# Tuning a minibinder against a Caballeronia response regulator

The target was a response regulator from Caballeronia, possibly a single domain of the full protein.

Target sequence: GPDHAERRHADTRAGNETILVVDDRPDVAEVAAINLQQGGYKTIVAHGAHDALEELSRHPEIELLFTDLIMPGGMNGVMLAQEARRRKPLLRVLLTTGYADTSIARNDLDGTEFPVLHKPYQAIELRAAISQALHNPGTDS

Starting minibinder, 78 residues: PPTAEERQQMIDLLDQLLEVVQFYVRRAERVGKEAVRGPMDRLRRLFRRIRREALRRFDDAEIDRYLAEIDRLLRAAE

Structure prediction before any mutation:
């Protein structure tokens, strides 16, 4: 048993993490935001990579970037995530990609350390992936 | 006319919307409709917008089946 629930490490407020949701299609972003809010997360929505970077600057409380991989406008989700991490090294990232063109997704994702959630996904899968991304990045030393 | 990619994007969106609606319907059954009223009202407004776009752009039996199922669930939860 882990039991370290008895430690007072971090009176962590469950469900208070702020997620930046990025998708150029407003209805898609809203569905994702509703799902995350049901899990207790706060959400900020942006509809493009440059808007996302602007929101990231305005909201230091953002702890995770959840972005679609394919977006118009010259900066895709991998490029956005890389730039966001350059600006905020502790930022967590979860990429998502639509219908299973896995060969294209693989080519865009080779060499990246960012986790990917493939569409379609169930609501519980999104929240699990978000939780994992918040814990994942080598906190284990 | 919509492309195959645009069609698939609508289907993916409807599938995700269906999943979220199903979750809240099951939650309403466990903990009561009032506990989920806010999210359900948001989902109804969102669904109405998506349905309008879907019917405007597509004449597609699979899309129609998604729309009908989501509508059925949202009505049952009223």
């Amino acid at each position: 048993g882990p039991d370290h629930a008895e430690r007072r490490h971090a009176d962590t407020r469950a469900g208070n993490e702020t997620i930046l949701v990025v998708d150029d299609r407003p209805d898609v972003a809203e569905v994702a935001a509703i799902n995350l809010q049901q899990g207790g997360y706060k959400t900020i929505v942006a509809h493009g990579a440059h808007d996302a970077l602007e929101e990231l600057s305005r909201h230091p409380e953002i702890e995770l970037l959840f972005t679609d991989l394919i977006m118009p406008g010259g900066m895709n989700g991998v490029m956005l995530a890389q730039e966001a991490r350059r600006r905020k090294p502790l930022l967590r990232v979860l990429l998502t990609t639509g219908y299973a063109d896995t060969s294209i997704a693989r080519n865009d994702l080779d060499g990246t350390e960012f986790p990917v959630l493939h569409k379609p996904y169930q609501a519980i899968e999104l929240r699990a992936a978000i939780s994992q991304a918040l814990h994942n990045p080598g906190t284990d030393s | 006319p919509p492309t195959a990619e645009e069609r698939q994007q609508m289907i993916d969106l409807l599938d995700q919307l269906l999943e979220v609606v199903q979750f809240y319907v099951r939650r309403a059954e466990r903990v009561g409709k009032e506990a989920v009223r806010g999210p359900m009202d948001r989902l109804r407004r969102l669904f109405r917008r998506i349905r309008r776009e879907a019917l405007r752009r597509f004449d597609d039996a699979e899309i129609d089946r998604y729309l009908a199922e989501i509508d059925r669930l949202l009505r049952a939860a009223e």

The site centred on a target helix carrying acidic Asp27 and Glu30, hydrophobic Val28, Val31 and Ile34, and polar Asn35, Gln37 and Gln38. Target Tyr121, Gln122 and Ala123 lay alongside. The binder faced this surface with its first two helices.

All structures and binding outcomes here were computed, and none was checked by experiment. Each round mutated the binder, starting from the best design so far, called the template.

## Round 1: Gln8Met + Arg49Leu

Gln8, in binder helix 1, grazed target Tyr99, while Arg49, in helix 2, formed salt bridges with target Asp27 and Glu30. The double mutant underperformed in silico. Met8 settled against target Tyr99, but Leu49 found no lasting partner. Losing the charge pairing probably outweighed the new packing, though neither mutation was tested alone.

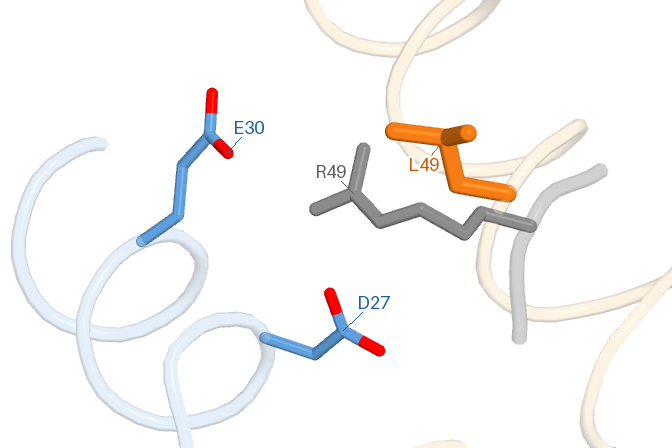
Arg49Leu near target Asp27 and Glu30, with the old side chain in gray, the new one in orange and target residues in blue. In every panel, a dashed line is a polar contact in that particular model; a bond that most other predictions lack is treated as absent in the text.

## Round 2: Leu17Arg + Glu19Gln

In helix 1, Leu17 rested on target Val31 and Glu19 on target Gln122. Together, the mutations were predicted to diminish binding sharply. No reliable binding geometry emerged. Forcing a charge against valine was a plausible cause, but Gln19 may have contributed.

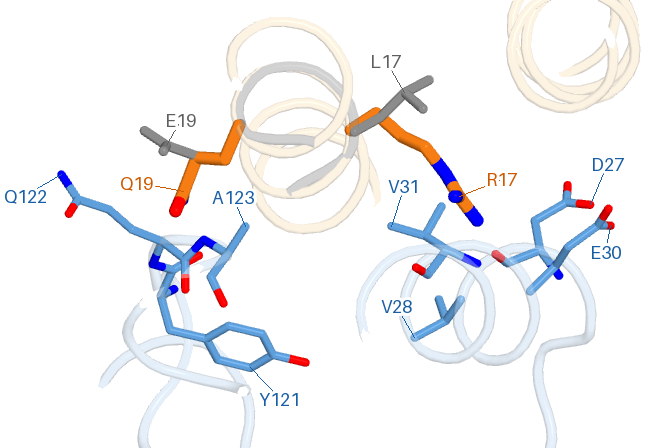
Leu17Arg + Glu19Gln overlaid on the template's pose, near target Val31 and Gln122.

## Round 3: Arg49Asp

This mutation reversed the charge that paired with target Asp27 and Glu30. By the model, the variant was less likely to bind. Asp49 made no stable contact, binder Glu53 came near target Asp27, and binder Arg42 lost its packing against target Ile34. The acidic patch appeared to need a positive partner.

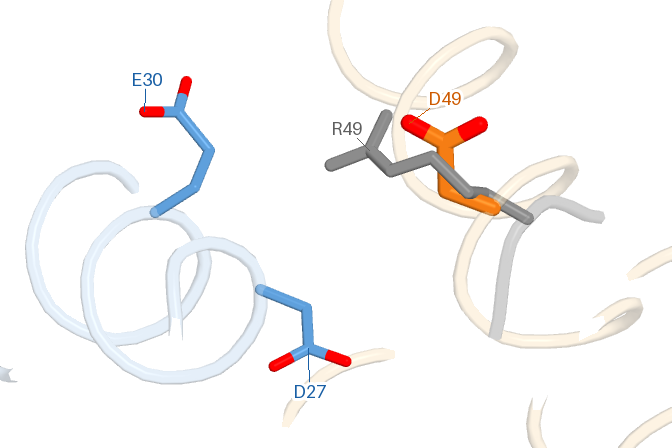
Arg49Asp beside target Asp27 and Glu30.

## Round 4: Gln8Phe + Gln16Glu

Gln8 only brushed target Tyr99, whereas Gln16, further along helix 1, lay against target Tyr121. The pair was predicted to diminish binding. The binder could not be placed with confidence, so no contacts were available to explain the loss.

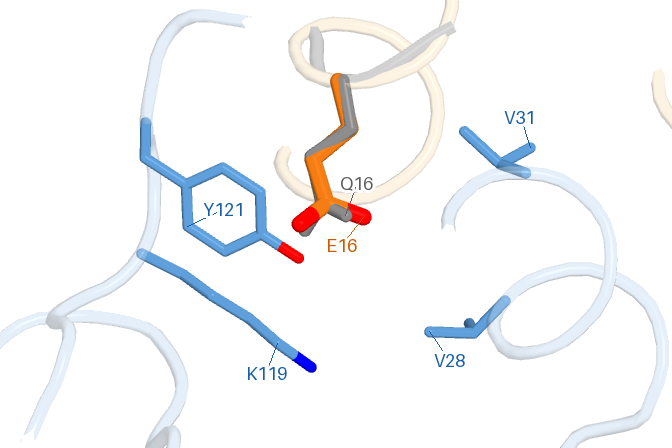
Gln16Glu superimposed on the template's pose, near target Lys119 and Tyr121.

## Round 5: Leu43Phe

Leu43, in helix 2, sat against target Ile34. With phenylalanine there, the design underperformed badly in silico. Its placement on the target became uncertain. Both side chains are hydrophobic, so the likely problem was the ring's size and shape.

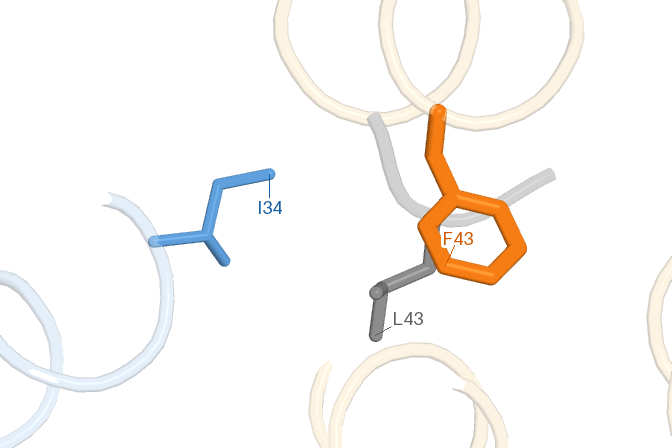
Leu43Phe next to target Ile34.

## Round 6: Arg42Leu + Leu43Phe

Both original helix 2 residues touched target Ile34, and Arg42 also hydrogen-bonded to target Gln37. The model rated this variant far less likely to bind. It yielded no dependable pose, and Leu42 evidently failed to rescue Phe43, which had been damaging alone.

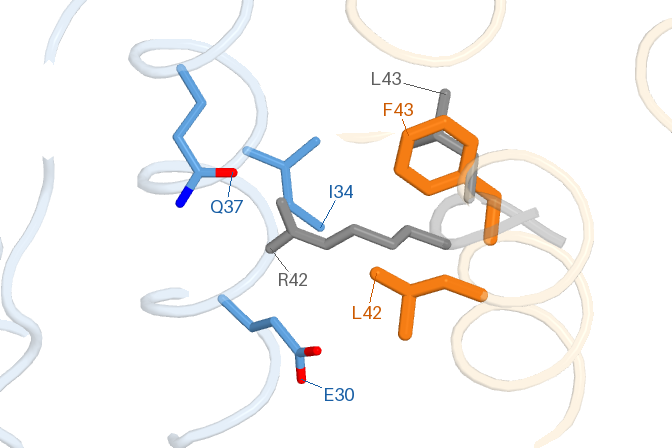
Arg42Leu + Leu43Phe with target Glu30, Ile34 and Gln37.

## Round 7: Leu13Arg

Leu13, in helix 1, nestled among target Asp27, Val28 and Val31. Arginine was predicted to be severely damaging. The model found no convincing complex. Despite the nearby acid, burying a charge against the valines probably cost too much.

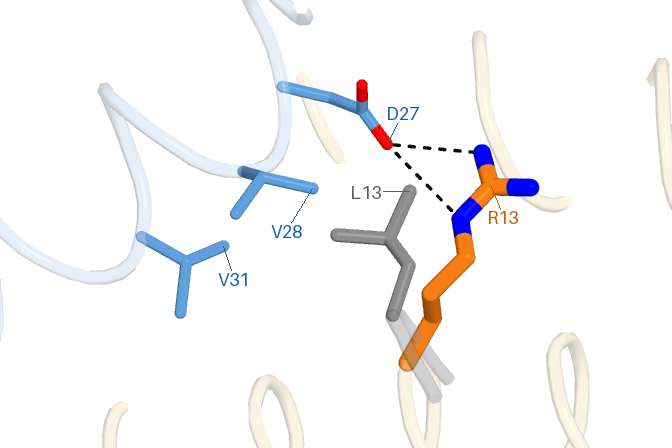
Leu13Arg among target Asp27, Val28 and Val31.

## Round 8: Glu5Phe + Leu46Tyr

Glu5, early in helix 1, contacted target Tyr99, and Leu46, in helix 2, lay across target Asp27, Glu30 and Val31. In silico, the variant fell far behind the template. With no trustworthy pose, this round alone could not apportion the damage.

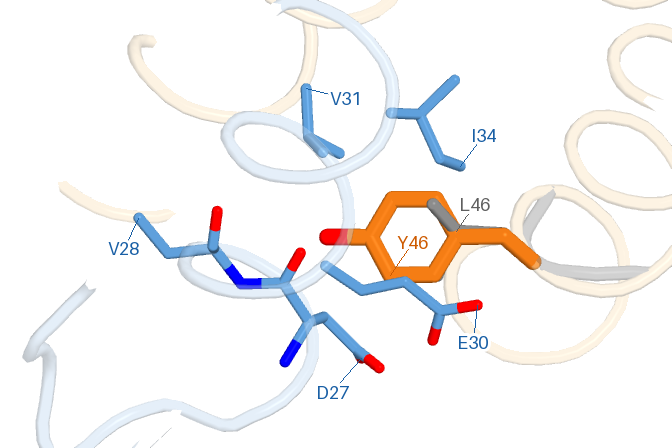
Leu46Tyr from the double mutant, laid onto the template's pose near target Asp27, Glu30 and Val31.

## Round 9: Leu46Tyr

Here only the leucine spanning target Asp27, Glu30 and Val31 was replaced. This was predicted to diminish binding greatly. Again the binder had no well-defined position, suggesting that a bulky ring with a hydroxyl did not fit. Tyr46 could therefore account for the previous result.

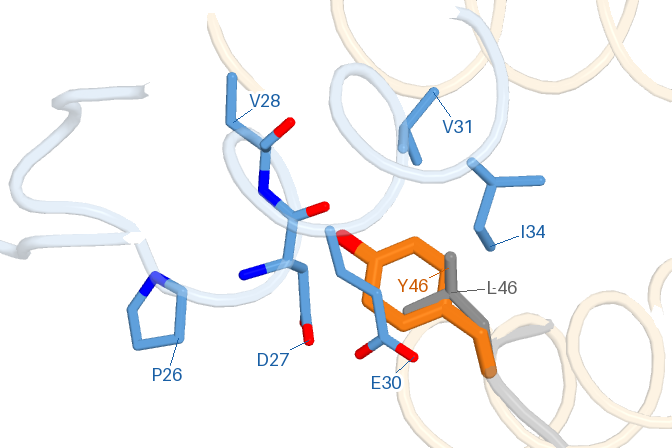
Leu46Tyr alone, overlaid on the template's pose near target Asp27, Glu30 and Val31.

## Round 10: Arg42Gln

Arg42 leaned on target Ile34 and hydrogen-bonded to target Gln37. The glutamine variant outperformed the starting design in silico and became the template. Gln42 still touched target Ile34 but hydrogen-bonded to target Glu30 instead. A shorter, neutral side chain may have fitted better, even though binder Glu53 now approached the like-charged target Asp27.

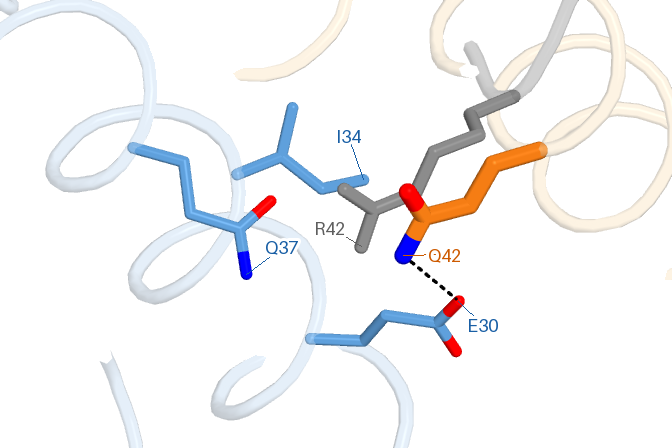
Arg42Gln with target Glu30, Ile34 and Gln37.

## Round 11: Glu5Tyr

In the new template, Glu5 only skimmed target Ala100. Tyrosine made binding less likely, by the model. The ring found no steady partner, and the contacts offered little explanation for the decline.

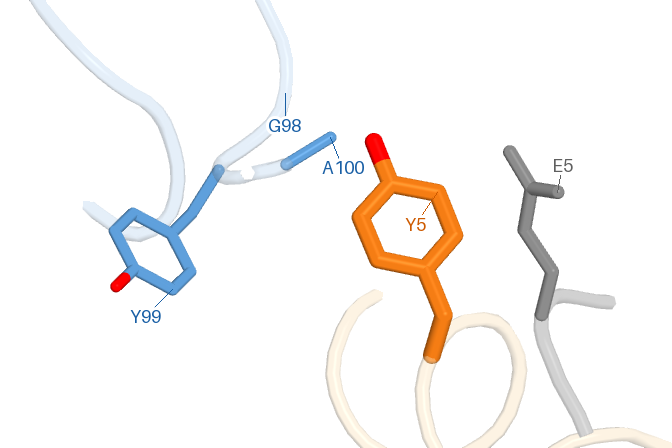
Glu5Tyr near target Gly98, Tyr99 and Ala100.

## Round 12: Gln42Lys

Gln42 hydrogen-bonded to target Glu30 and lay against target Ile34. Lysine was predicted to be damaging. It made only glancing contact with target Ile34 and Gln37 and formed no salt bridge, so it probably gave up useful interactions for an unpaired charge.

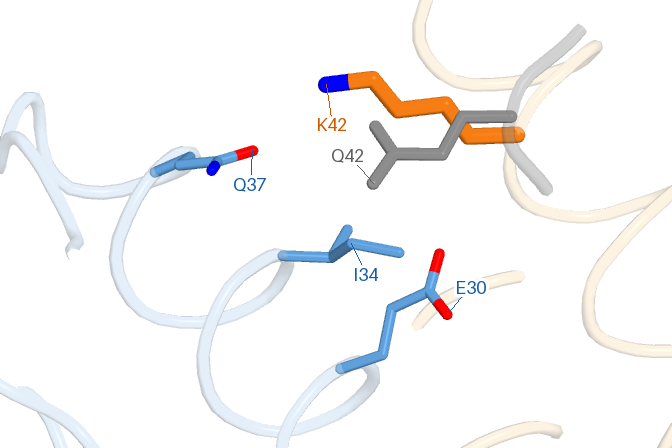
Gln42Lys beside target Glu30, Ile34 and Gln37.

## Round 13: Met40Ala

Met40, in helix 2, had no sustained contact with the target. Alanine was predicted to boost binding greatly and joined Gln42 in the template. Ala40 also stayed out of the interface, but binder Val20 gained a backbone hydrogen bond to target Gln38. Removing bulk may have let the helices settle differently, though direct contacts did not explain so large a gain.

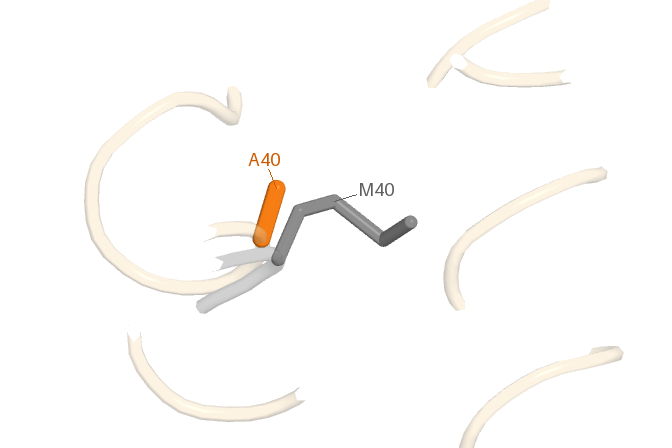
Met40Ala, with no target residue close enough to be drawn.

## Round 14: Val20Ser

Val20, in helix 1, fitted against target Ile34, Asn35 and Gln38, with a backbone hydrogen bond to the last. The serine variant underperformed in silico. The hydrogen bond survived but the packing at this position vanished, and new contact between binder Tyr24 and target Gln38 did not compensate. Valine's branched, nonpolar surface seemed to matter.

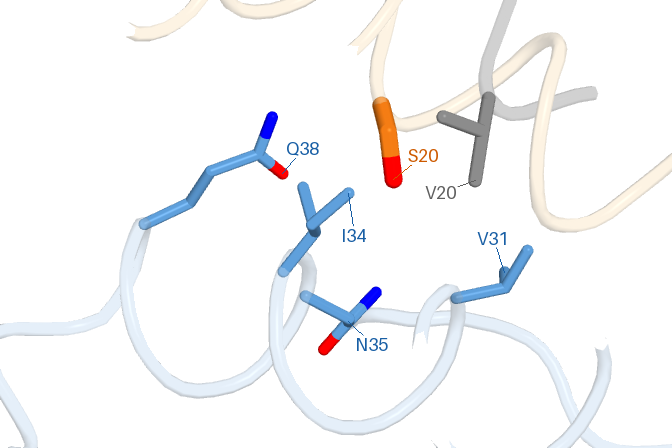
Val20Ser facing target Val31, Ile34, Asn35 and Gln38.

## Round 15: Tyr24Glu + Glu53Lys

Tyr24, in helix 1, scarcely reached target Gln38, and Glu53, in helix 2, had no stable target contact. The model judged the double mutant more likely to bind, and both mutations were carried forward. Glu24 hydrogen-bonded to target Gln38, and Lys53 formed a salt bridge with target Asp27, against which binder Leu46 no longer packed. Better polar pairing probably helped, but neither mutation could be credited separately.

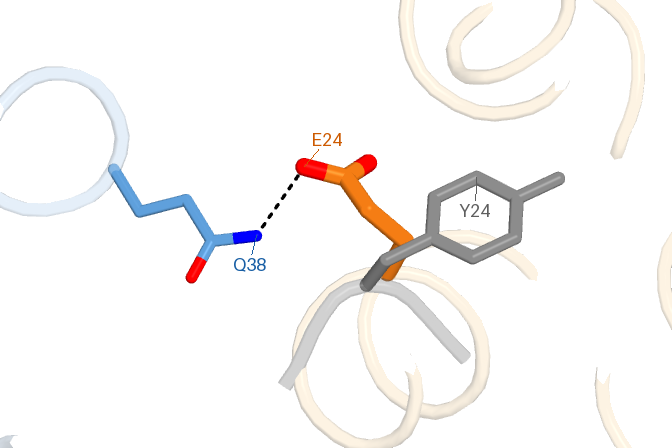
Tyr24Glu beside target Gln38.

## Round 16: Gln42Tyr

By now, Gln42 retained only its packing against target Ile34. Tyrosine was predicted to be tolerated, with no clear gain, so the template stayed. Tyr42 touched target Ile34 and Glu30 and hydrogen-bonded to the latter, while binder Leu46 lost its packing against target Val31. These changes may have cancelled out.

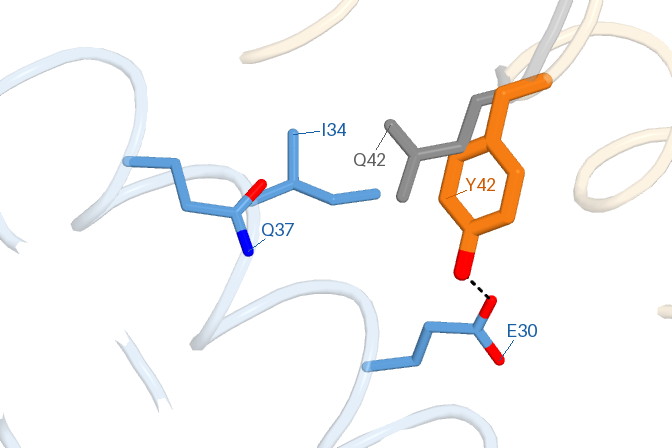
Gln42Tyr with target Glu30, Ile34 and Gln37.

## Round 17: Glu24Asp

Glu24 hydrogen-bonded to target Gln38. The shorter acid performed about equally in silico and was not adopted. Asp24 merely grazed target Gln38, suggesting that the hydrogen bond added little and that Lys53 may have mattered more in round 15.

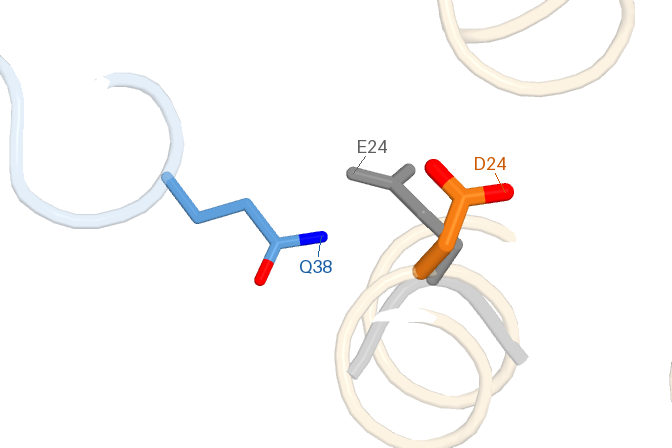
Glu24Asp beside target Gln38.

## The final design: Tyr24Glu + Met40Ala + Arg42Gln + Glu53Lys

The round 15 template was the best overall. It had a confidently modelled interface and was predicted to be far more likely to bind than the starting design.

Final sequence: PPTAEERQQMIDLLDQLLEVVQFEVRRAERVGKEAVRGPADQLRRLFRRIRRKALRRFDDAEIDRYLAEIDRLLRAAE

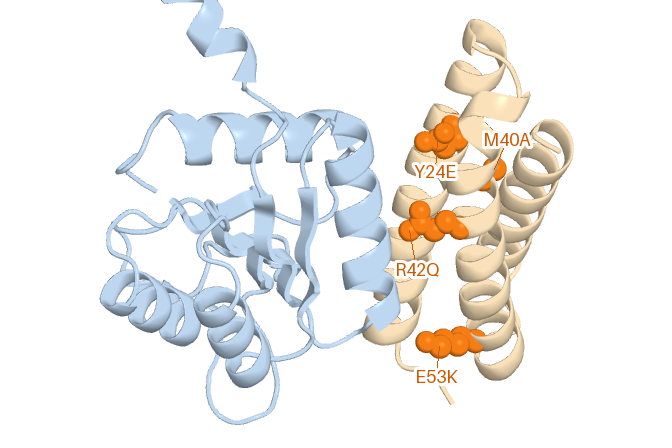
The final complex, with the target in pale blue, the binder in pale orange and the mutated side chains as orange spheres.

## What this target wants from a binder

The predictions favored an aliphatic core of binder Leu13, Leu17, Val20, Leu43 and Leu46 over target Val28, Val31 and Ile34. Beside it, they favored positive charge, with binder Arg49 pairing with target Asp27 and Glu30, and probably Lys53 with target Asp27. Binder Gln16, Glu19, Phe23 and Ile50 added surrounding contacts, though none was tested alone.

On the binder, position 42 did best with neutral glutamine or tyrosine, position 24 accepted either acid, and position 40 strongly preferred alanine to methionine despite lying outside the interface. The predictions argued against arginine at 13 and probably 17, phenylalanine at 43, tyrosine at 5 or 46, serine at 20, and losing the positive charge at 49. Overall, they favored keeping the core snug and nonpolar while matching charge at its acidic edge.